# Mutating a minibinder against a type II secretion system protein E domain

The binder covered a largely hydrophobic surface of β-strands, bordered by polar loops and helices, on a bacterial type II secretion system protein E domain-containing protein from Gammaproteobacteria. The 65-residue minibinder laid its single strand between target strands, pairing with their backbones, while its three helices rested on the neighboring side chains.

Target sequence: MLIGEVRSPASAQACLNVASSGRSLMGTLHSRDAVGVVSSLRHLELTDAEISANLGMVIAQRLVRRLCEQCRSQGAPASEDIEWLKAIGLPIPERVWLPTGCPHCNDLGYQGRIGVFEVWQLTPDDHARILRHADEAILRRALLERGEVLMLSDGLAKAEAGVTTLREVLRMGAILSH

Starting binder sequence: MSELFKRLGEKFIELMNEPGFDLFDFLKEFLEENGFDKKEVDKLLKKESKEDNSIFVMFSPRKNQ

Predicted starting complex, target first:
């Protein structure tokens, strides 16, 4: 079953009523990232027992600018990006992909957008953590420990490949920060 | 989790890093191939197509709850 955005306690409860009848359903939600869905559902007045019984998977996407393939270049990271990497404890690469600007991208250095993803496929242990009222930090650590796709990791890999830039990924990371 | 959403997750992870991958095209094709009504799929995806941030949630009841 497909539904639109889950916006209200009434619509959230309606989703549970359908799910409790044995039907799987997909919808959309406002959240910062995949793990934040639990907090969003709590704010929509679902109990942790209800969330644990019915939440199965979350796919989160943020769009970042796609680096122009015609004029992209490599060089040293900007000082602002170096400071951000230091602040979050990540290594500083010697070379990064950079935008330049050309007629194909209207001198912007970027053309179009790409998705950066976070995927959460809930496990029995995740359901148990939710049932025990785990906060987002606990849930996110569990995803990290088992190698689930996290938004920042996916973005950094795409920046390294030259599909987007470190600047785009760090800007996205600033939006996701706490 | 339902077998459908398990297959969706597996296929998504397989394809998400392919050049030219688009989440909305993927979801449209996957859902239509698995018998979902085209109007309902288009309605779900139309609202999200302009958002910088999209969160898709799959509810699948656990039978042993």
């Amino acid at each position: 079953m497909l539904i639109g955005e889950v916006r209200s306690p009434a619509s959230a409860q309606a989703c549970l009523n359908v799910a409790s009848s044995g039907r799987s359903l997909m919808g959309t939600l406002h959240s910062r990232d995949a793990v934040g869905v639990v907090s969003s559902l709590r704010h929509l007045e679902l109990t942790d027992a209800e969330i644990s019984a019915n939440l199965g998977m979350v796919i989160a996407q943020r769009l970042v600018r796609r680096l122009c393939e015609q004029c992209r270049s490599q060089g040293a990271p900007a000082s602002e990006d170096i400071e951000w990497l230091k602040a979050i404890g990540l290594p500083i690469p010697e070379r990064v992909w950079l935008p330049t600007g050309c007629p194909h991208c209207n001198d912007l250095g970027y053309q179009g957008r790409i998705g950066v993803f976070e995927v959460w496929q809930l496990t029995p242990d995740d359901h148990a953590r939710i049932l025990r009222h785990a906060d987002e930090a606990i849930l996110r650590r569990a995803l990290l420990e088992r190698g689930e796709v996290l938004m920042l990791s996916d973005g950094l890999a795409k920046a390294e490949a030259g599909v987007t830039t470190l600047r785009e990924v760090l800007r996205m990371g600033a939006i996701l920060s706490h | 989790m339902s077998e459908l959403f398990k297959r969706l997750g597996e296929k998504f992870i397989e394809l998400m890093n392919e050049p030219g991958f688009d989440l909305f095209d993927f979801l449209k094709e996957f859902l239509e191939e698995n018998g979902f009504d085209k109007k309902e799929v288009d309605k779900l995806l139309k609202k999200e197509s302009k958002e910088d941030n999209s969160i898709f949630v799959m509810f699948s009841p656990r039978k042993n709850q």

Every structure and binding outcome here came from computation rather than experiment. Each mutant was built on the running best, and its mutations were carried forward only if predicted binding improved.

## F36W/S54H

With F36W/S54H, predicted affinity for the target increased. In a binder loop, Phe36 had touched target Met1 and Leu2, and the larger Trp36 also reached Ser24, Leu25 and Met26. On the binder strand, His54 kept serine's backbone pairing with target Gln61, added a side-chain hydrogen bond to it and leaned on Leu63. Either mutation could have helped by covering more surface, and both entered the running best.

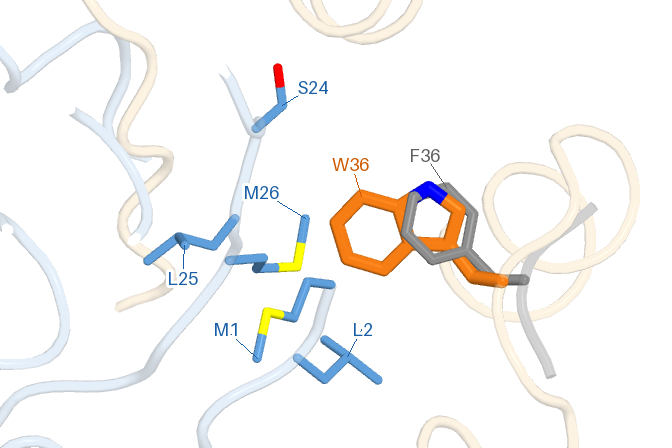
F36W, with the old side chain gray, the new one orange, and target Met1, Leu2, Ser24, Leu25 and Met26 blue. Dashes in these pictures mark polar contacts in a single prediction; the discussion ignores those that don't recur across predictions.

## L8H/L31P/E40D

The L8H/L31P/E40D mutant seemed, in the model, to bind far less strongly than the running best. Binder Leu8, Leu31 and Glu40, one in each helix, had contacted target Met57, Met26 and Leu2, respectively. The mutant could not be placed reliably, so its contacts were unknown. Proline, which lacks a backbone NH, may have disrupted the second helix.

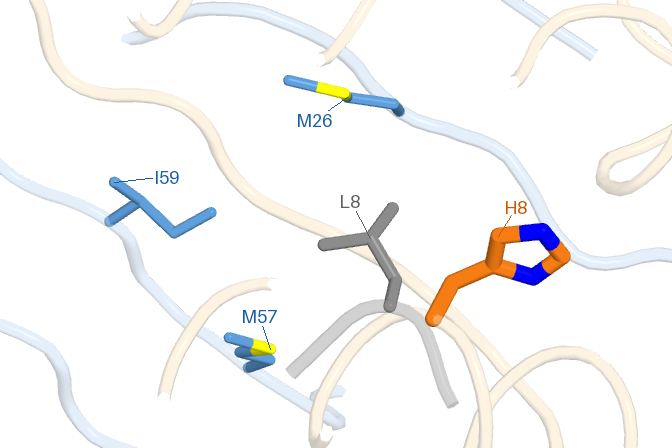
L8H beside target Met26, Met57 and Ile59.

## N53F/M58F

Computationally, the binder carrying N53F/M58F bound comparably to the running best. On the strand, Phe53 stayed against target Ser31 and Arg62 but lacked asparagine's hydrogen bond to the Ser31 backbone. Binder Phe58 met the same hydrophobic partners as methionine, target Met26, Met57 and Ile59. The mutations may have been neutral or offsetting, and neither was kept.

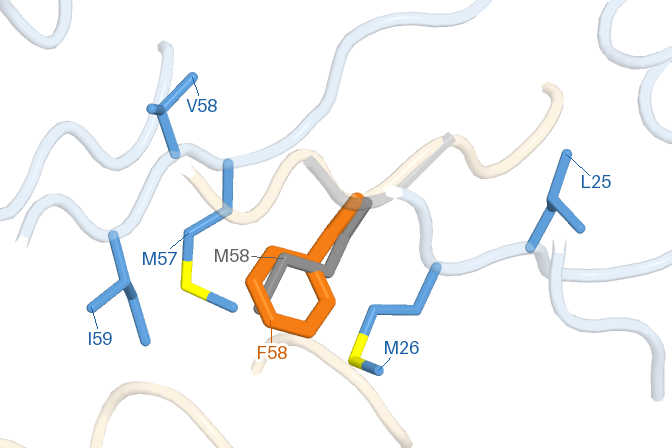
M58F beside target Met26, Met57 and Ile59.

## F5Y/L44Y

Expected affinity fell sharply with F5Y/L44Y. In the first helix, Tyr5 remained against target Ser24 but traded packing on Leu25 for a hydrogen bond to its backbone. In the third, Leu44 had touched target Leu2 and Gly4, whereas Tyr44 touched Leu2 and Ile3 and bonded to the Ile3 backbone. The new bonds perhaps failed to repay the cost of taking hydroxyls out of water.

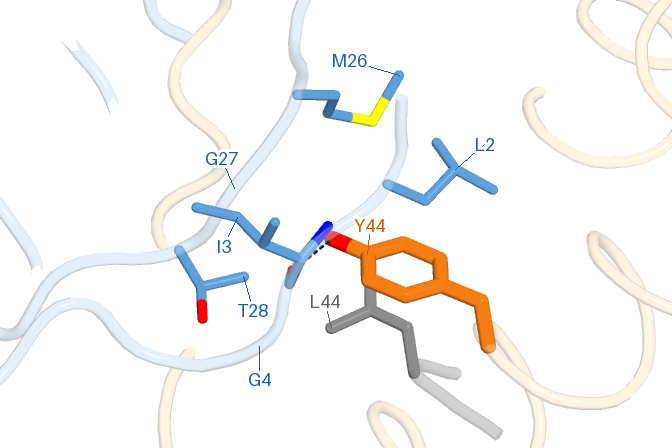
L44Y near target Leu2, Ile3 and Gly4.

## L31Y/F59Y

The L31Y/F59Y mutant was predicted to bind much more weakly than the running best. On the binder strand, Phe59 had nestled among target Cys15, Leu25, Leu41, Asn54 and Leu55. Tyr59 retained only Leu25, suggesting that this mostly nonpolar pocket accommodated a hydroxyl poorly. Binder Tyr31 added target Leu2 to the existing Met26 contact, though it too may have carried a cost.

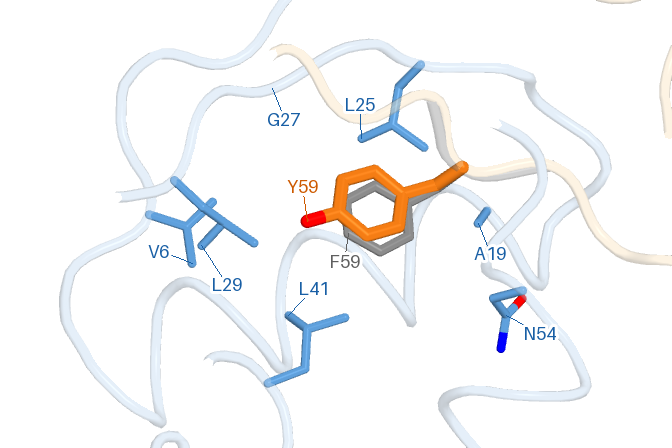
F59Y among target Leu25, Leu41 and Asn54.

## L8M/F12Y/E40Y

In the calculations, L8M/F12Y/E40Y bound very unfavorably compared with the running best. Binder Met8 and Tyr40 preserved the contacts with target Met57 and Leu2, respectively. In the first helix, Phe12 had rested on target Ile59, Phe117 and Val119, and Tyr12 lost Ile59. A polar tip plausibly suited this hydrophobic patch badly, although its effect was not isolated.

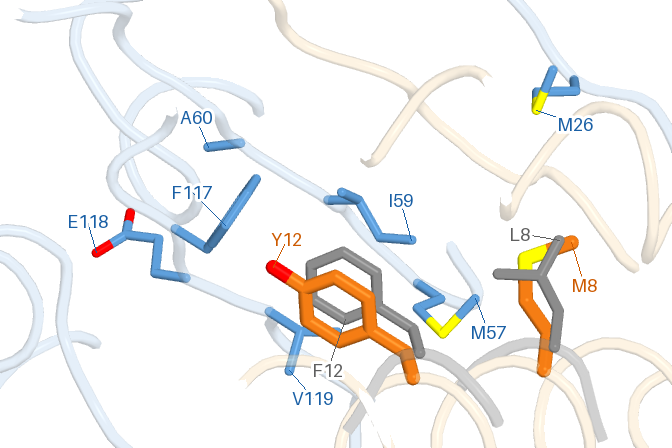
F12Y and L8M near target Met57, Ile59, Phe117 and Val119.

## L27Y/I55S

With L27Y/I55S, modelled affinity dropped steeply. In the second helix, Tyr27 pressed against target Met26, which leucine had only grazed. On the strand, Ile55 had packed against target Leu29, Ser31, Asp33 and Ala60. Ser55 kept the backbone pairing and hydrogen-bonded to target Ser31, but packed only against Ala60. Lost bulk at 55 or added bulk at 27 could have been responsible.

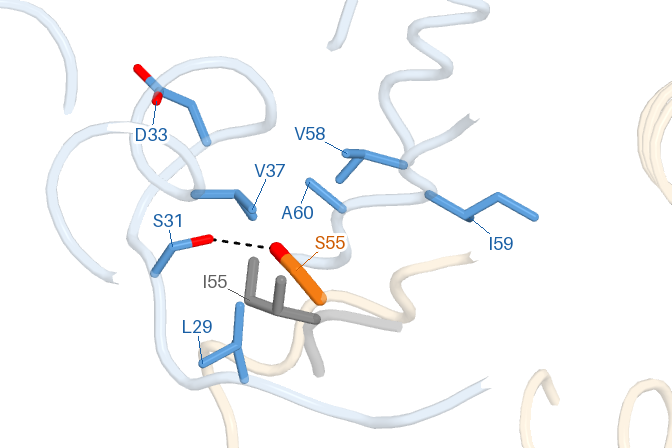
I55S beside target Leu29, Ser31, Asp33 and Ala60.

## I55N/P61Y

The I55N/P61Y mutant appeared, by computation, to bind less strongly than the running best. Binder Asn55 hydrogen-bonded to the backbones of target Leu29 and Ser31, but of isoleucine's packing partners it kept only Ser31. Beyond the strand, Pro61 had touched target Ala19 and Gly22, while Tyr61 lay against Ser20 and Ala53. Reduced packing or the loss of proline's rigidity may have outweighed the new bonds.

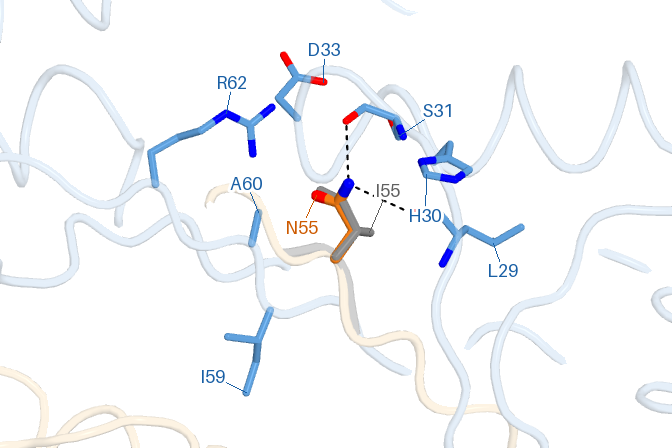
I55N near target Leu29, Ser31 and Ala60.

## V41L/E51K/M58F

Computationally, the binder carrying V41L/E51K/M58F bound more favorably than the running best. In its third helix, Leu41 contacted target Ile3, where valine had met Leu2. Loop residue Lys51, like the glutamate before it, only brushed the target. Binder Phe58 retained target Met26, Met57 and Ile59, perhaps fitting them more snugly than methionine. Since M58F had brought no net gain alongside N53F, it could not take sole credit. All three mutations were carried forward.

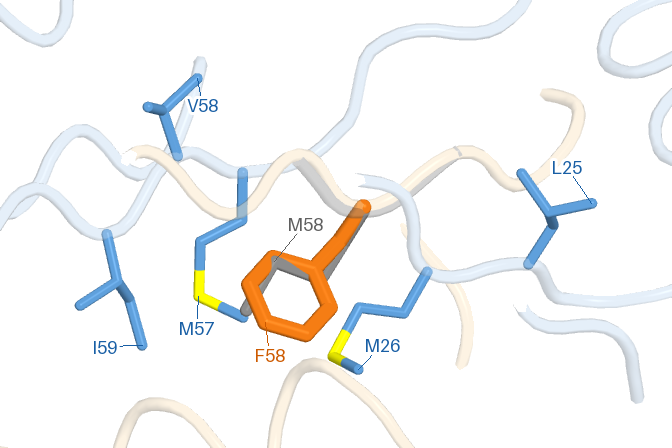
M58F with target Leu25, Met26, Met57, Val58 and Ile59.

## F58W/Q65L

Predicted affinity decreased with F58W/Q65L. Binder Trp58 had the same partners as phenylalanine, and terminal position 65 made no lasting contact before or after. Elsewhere, binder Ser2, Phe5 and Leu27 lost contacts with target Ser24, Leu25 and Met26, respectively. The larger ring may have nudged the helices out of position.

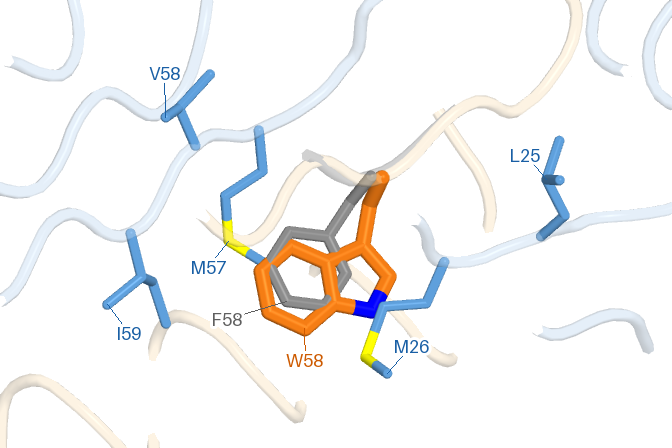
F58W beside target Met26, Met57 and Ile59.

## H54T/I55N

The H54T/I55N mutant seemed, in the model, to bind more weakly than the running best. Binder Thr54 lacked histidine's side-chain hydrogen bond to target Gln61 and its contact with Leu63. Binder Asn55 again exchanged most of isoleucine's packing for hydrogen bonds. Backbone pairing survived at both positions, suggesting that the side chains mattered beyond holding the strand in register.

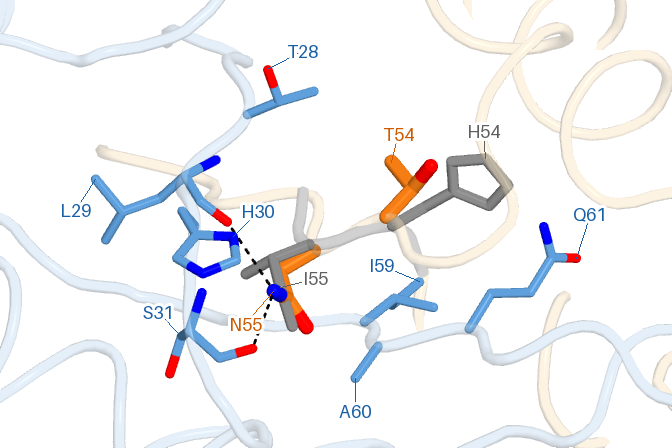
I55N and H54T near target Leu29, Ser31, Ala60 and Gln61.

## W36F/H54S/F58M

In the calculations, W36F/H54S/F58M bound less favorably than the running best. All three mutations restored starting residues. Binder Phe36 reached only target Met1 and Leu2, Ser54 kept only its backbone pairing, and Met58 had the same partners as phenylalanine. This supported the value of binder Trp36, His54 and Phe58 as a group, without separating their contributions.

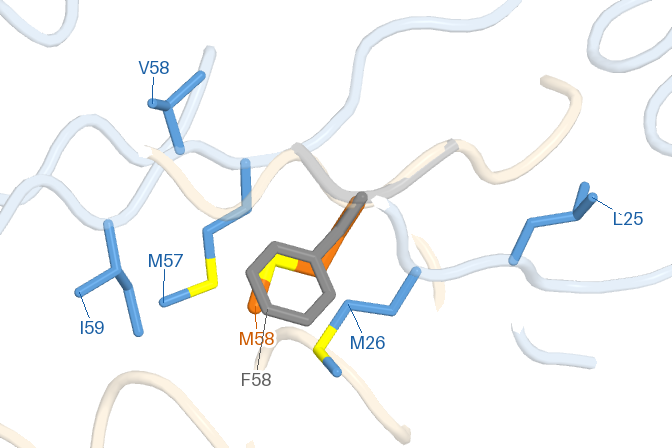
F58M beside target Met26, Met57 and Ile59.

## K51Y/N53H/F58S

With K51Y/N53H/F58S, expected affinity declined. Binder Tyr51 stayed peripheral, while His53 gained contact with target Arg32 and a hydrogen bond to Arg62. Binder Ser58 bonded to the backbone of target Met57 but gave up all packing against Met26, Met57 and Ile59. Uncovering that hydrophobic patch was a likely cost.

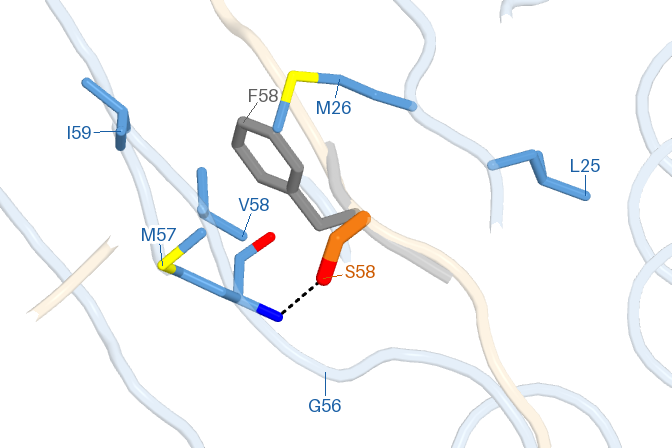
F58S near target Met26, Gly56, Met57 and Ile59.

## F5A/F56Y

The F5A/F56Y mutant was predicted to bind far less strongly than the running best. Binder Phe5 had covered target Ser24 and Leu25, whereas Ala5 merely skimmed Met57. On the strand, Tyr56 kept phenylalanine's contacts with target Met26, Thr28 and Ile59, but the salt bridge from binder Lys47 to target Glu5 disappeared. A cavity at 5 or the added hydroxyl at 56 might explain the drop.

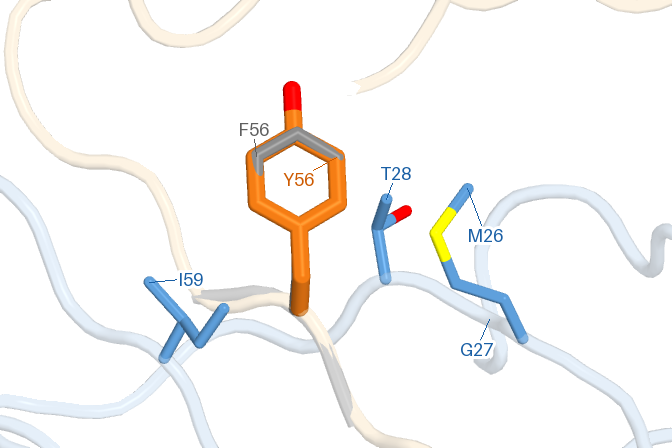
F56Y beside target Met26, Gly27, Thr28 and Ile59.

## F12Y/M16K/I55L

Computationally, F12Y/M16K/I55L bound unfavorably compared with the running best. Binder Tyr12 again lost target Ile59. In the same helix, Met16 had rested on target Phe117 and Val149, while Lys16 scarcely reached Phe117 and Asp154. Binder Leu55 swapped target Asp33 and Ala60 for Val37 and Val58. Making the helix's hydrophobic face more polar probably contributed.

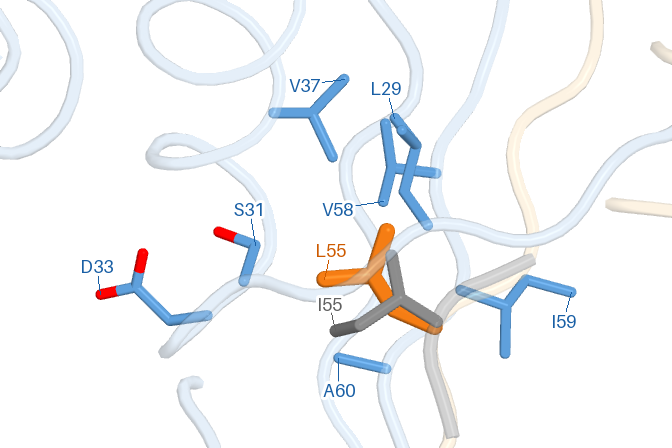
I55L among target Leu29, Ser31, Val37 and Val58.

## F24M/F58W

Modelled affinity fell with F24M/F58W. Position 24, in the binder's second helix, only grazed target Gln61 with either side chain. Binder Trp58 kept phenylalanine's partners, but Ser2, Phe5 and Leu27 lost the same contacts as in F58W/Q65L. This repetition with a different companion mutation strengthened the inference that tryptophan was too bulky.

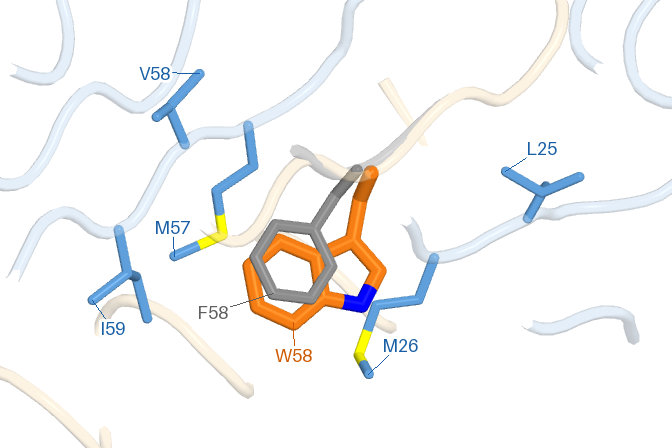
F58W with target Leu25, Met26, Met57 and Ile59.

## D52M/I55Q/R62E

The D52M/I55Q/R62E mutant appeared, by computation, to bind about as strongly as the running best. Just before the binder strand, Met52 replaced a salt bridge to target Arg113 with packing on Arg113 and Leu63. Binder Gln55 touched target Ser31 and Val37 and bonded to the Ser31 backbone. After the strand, Glu62 traded hydrogen bonding with target Ser52 for a bond to His127. Glutamine's length may have made up for isoleucine's lost packing, or the other mutations may have compensated. None was kept.

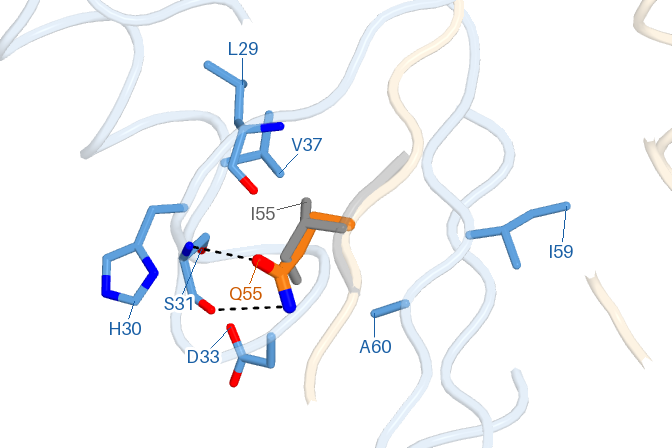
I55Q beside target Leu29, Ser31 and Val37.

## The final design

The best design overall was the V41L/E51K/M58F mutant, which also inherited F36W/S54H. Its interface was modelled with confidence, and it was predicted to bind better than the starting design.

Final sequence: MSELFKRLGEKFIELMNEPGFDLFDFLKEFLEENGWDKKELDKLLKKESKKDNHIFVFFSPRKNQ

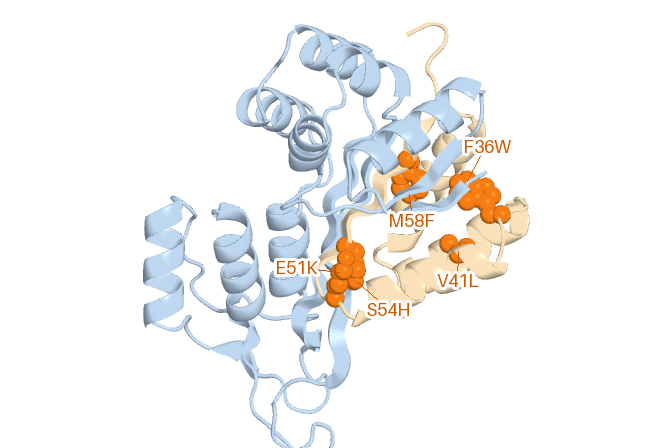
The final complex, with the target pale blue, the binder pale orange and the side chains that differ from the start as orange spheres.

## What this target wanted from a binder

The predictions favored a binder strand paired with the target backbone through positions 54 to 60, with side chains sized to their sites. These were histidine at 54 against target Gln61 and Leu63, isoleucine at 55, phenylalanine at 56 and 59, and phenylalanine or perhaps methionine at 58. Glutamine at 55 was tolerated in one combination, so polarity there was not ruled out.

Around the strand, they favored hydrophobic cover: binder Phe5 on target Ser24 and Leu25, binder Phe12 and Met16 around target Phe117, binder leucines at 27, 31, 41 and 44, and a broad tryptophan at 36.

The predictions argued against tyrosine at binder positions 5, 12, 56 and 59, alanine at 5, lysine at 16 and proline at 31. They also disfavored serine, asparagine or leucine at 55, and serine or tryptophan at 58. Because mutations came in groups, each preference remained an inference. Overall, new hydrogen bonds were favored when they accompanied packing, and seldom made up for its loss.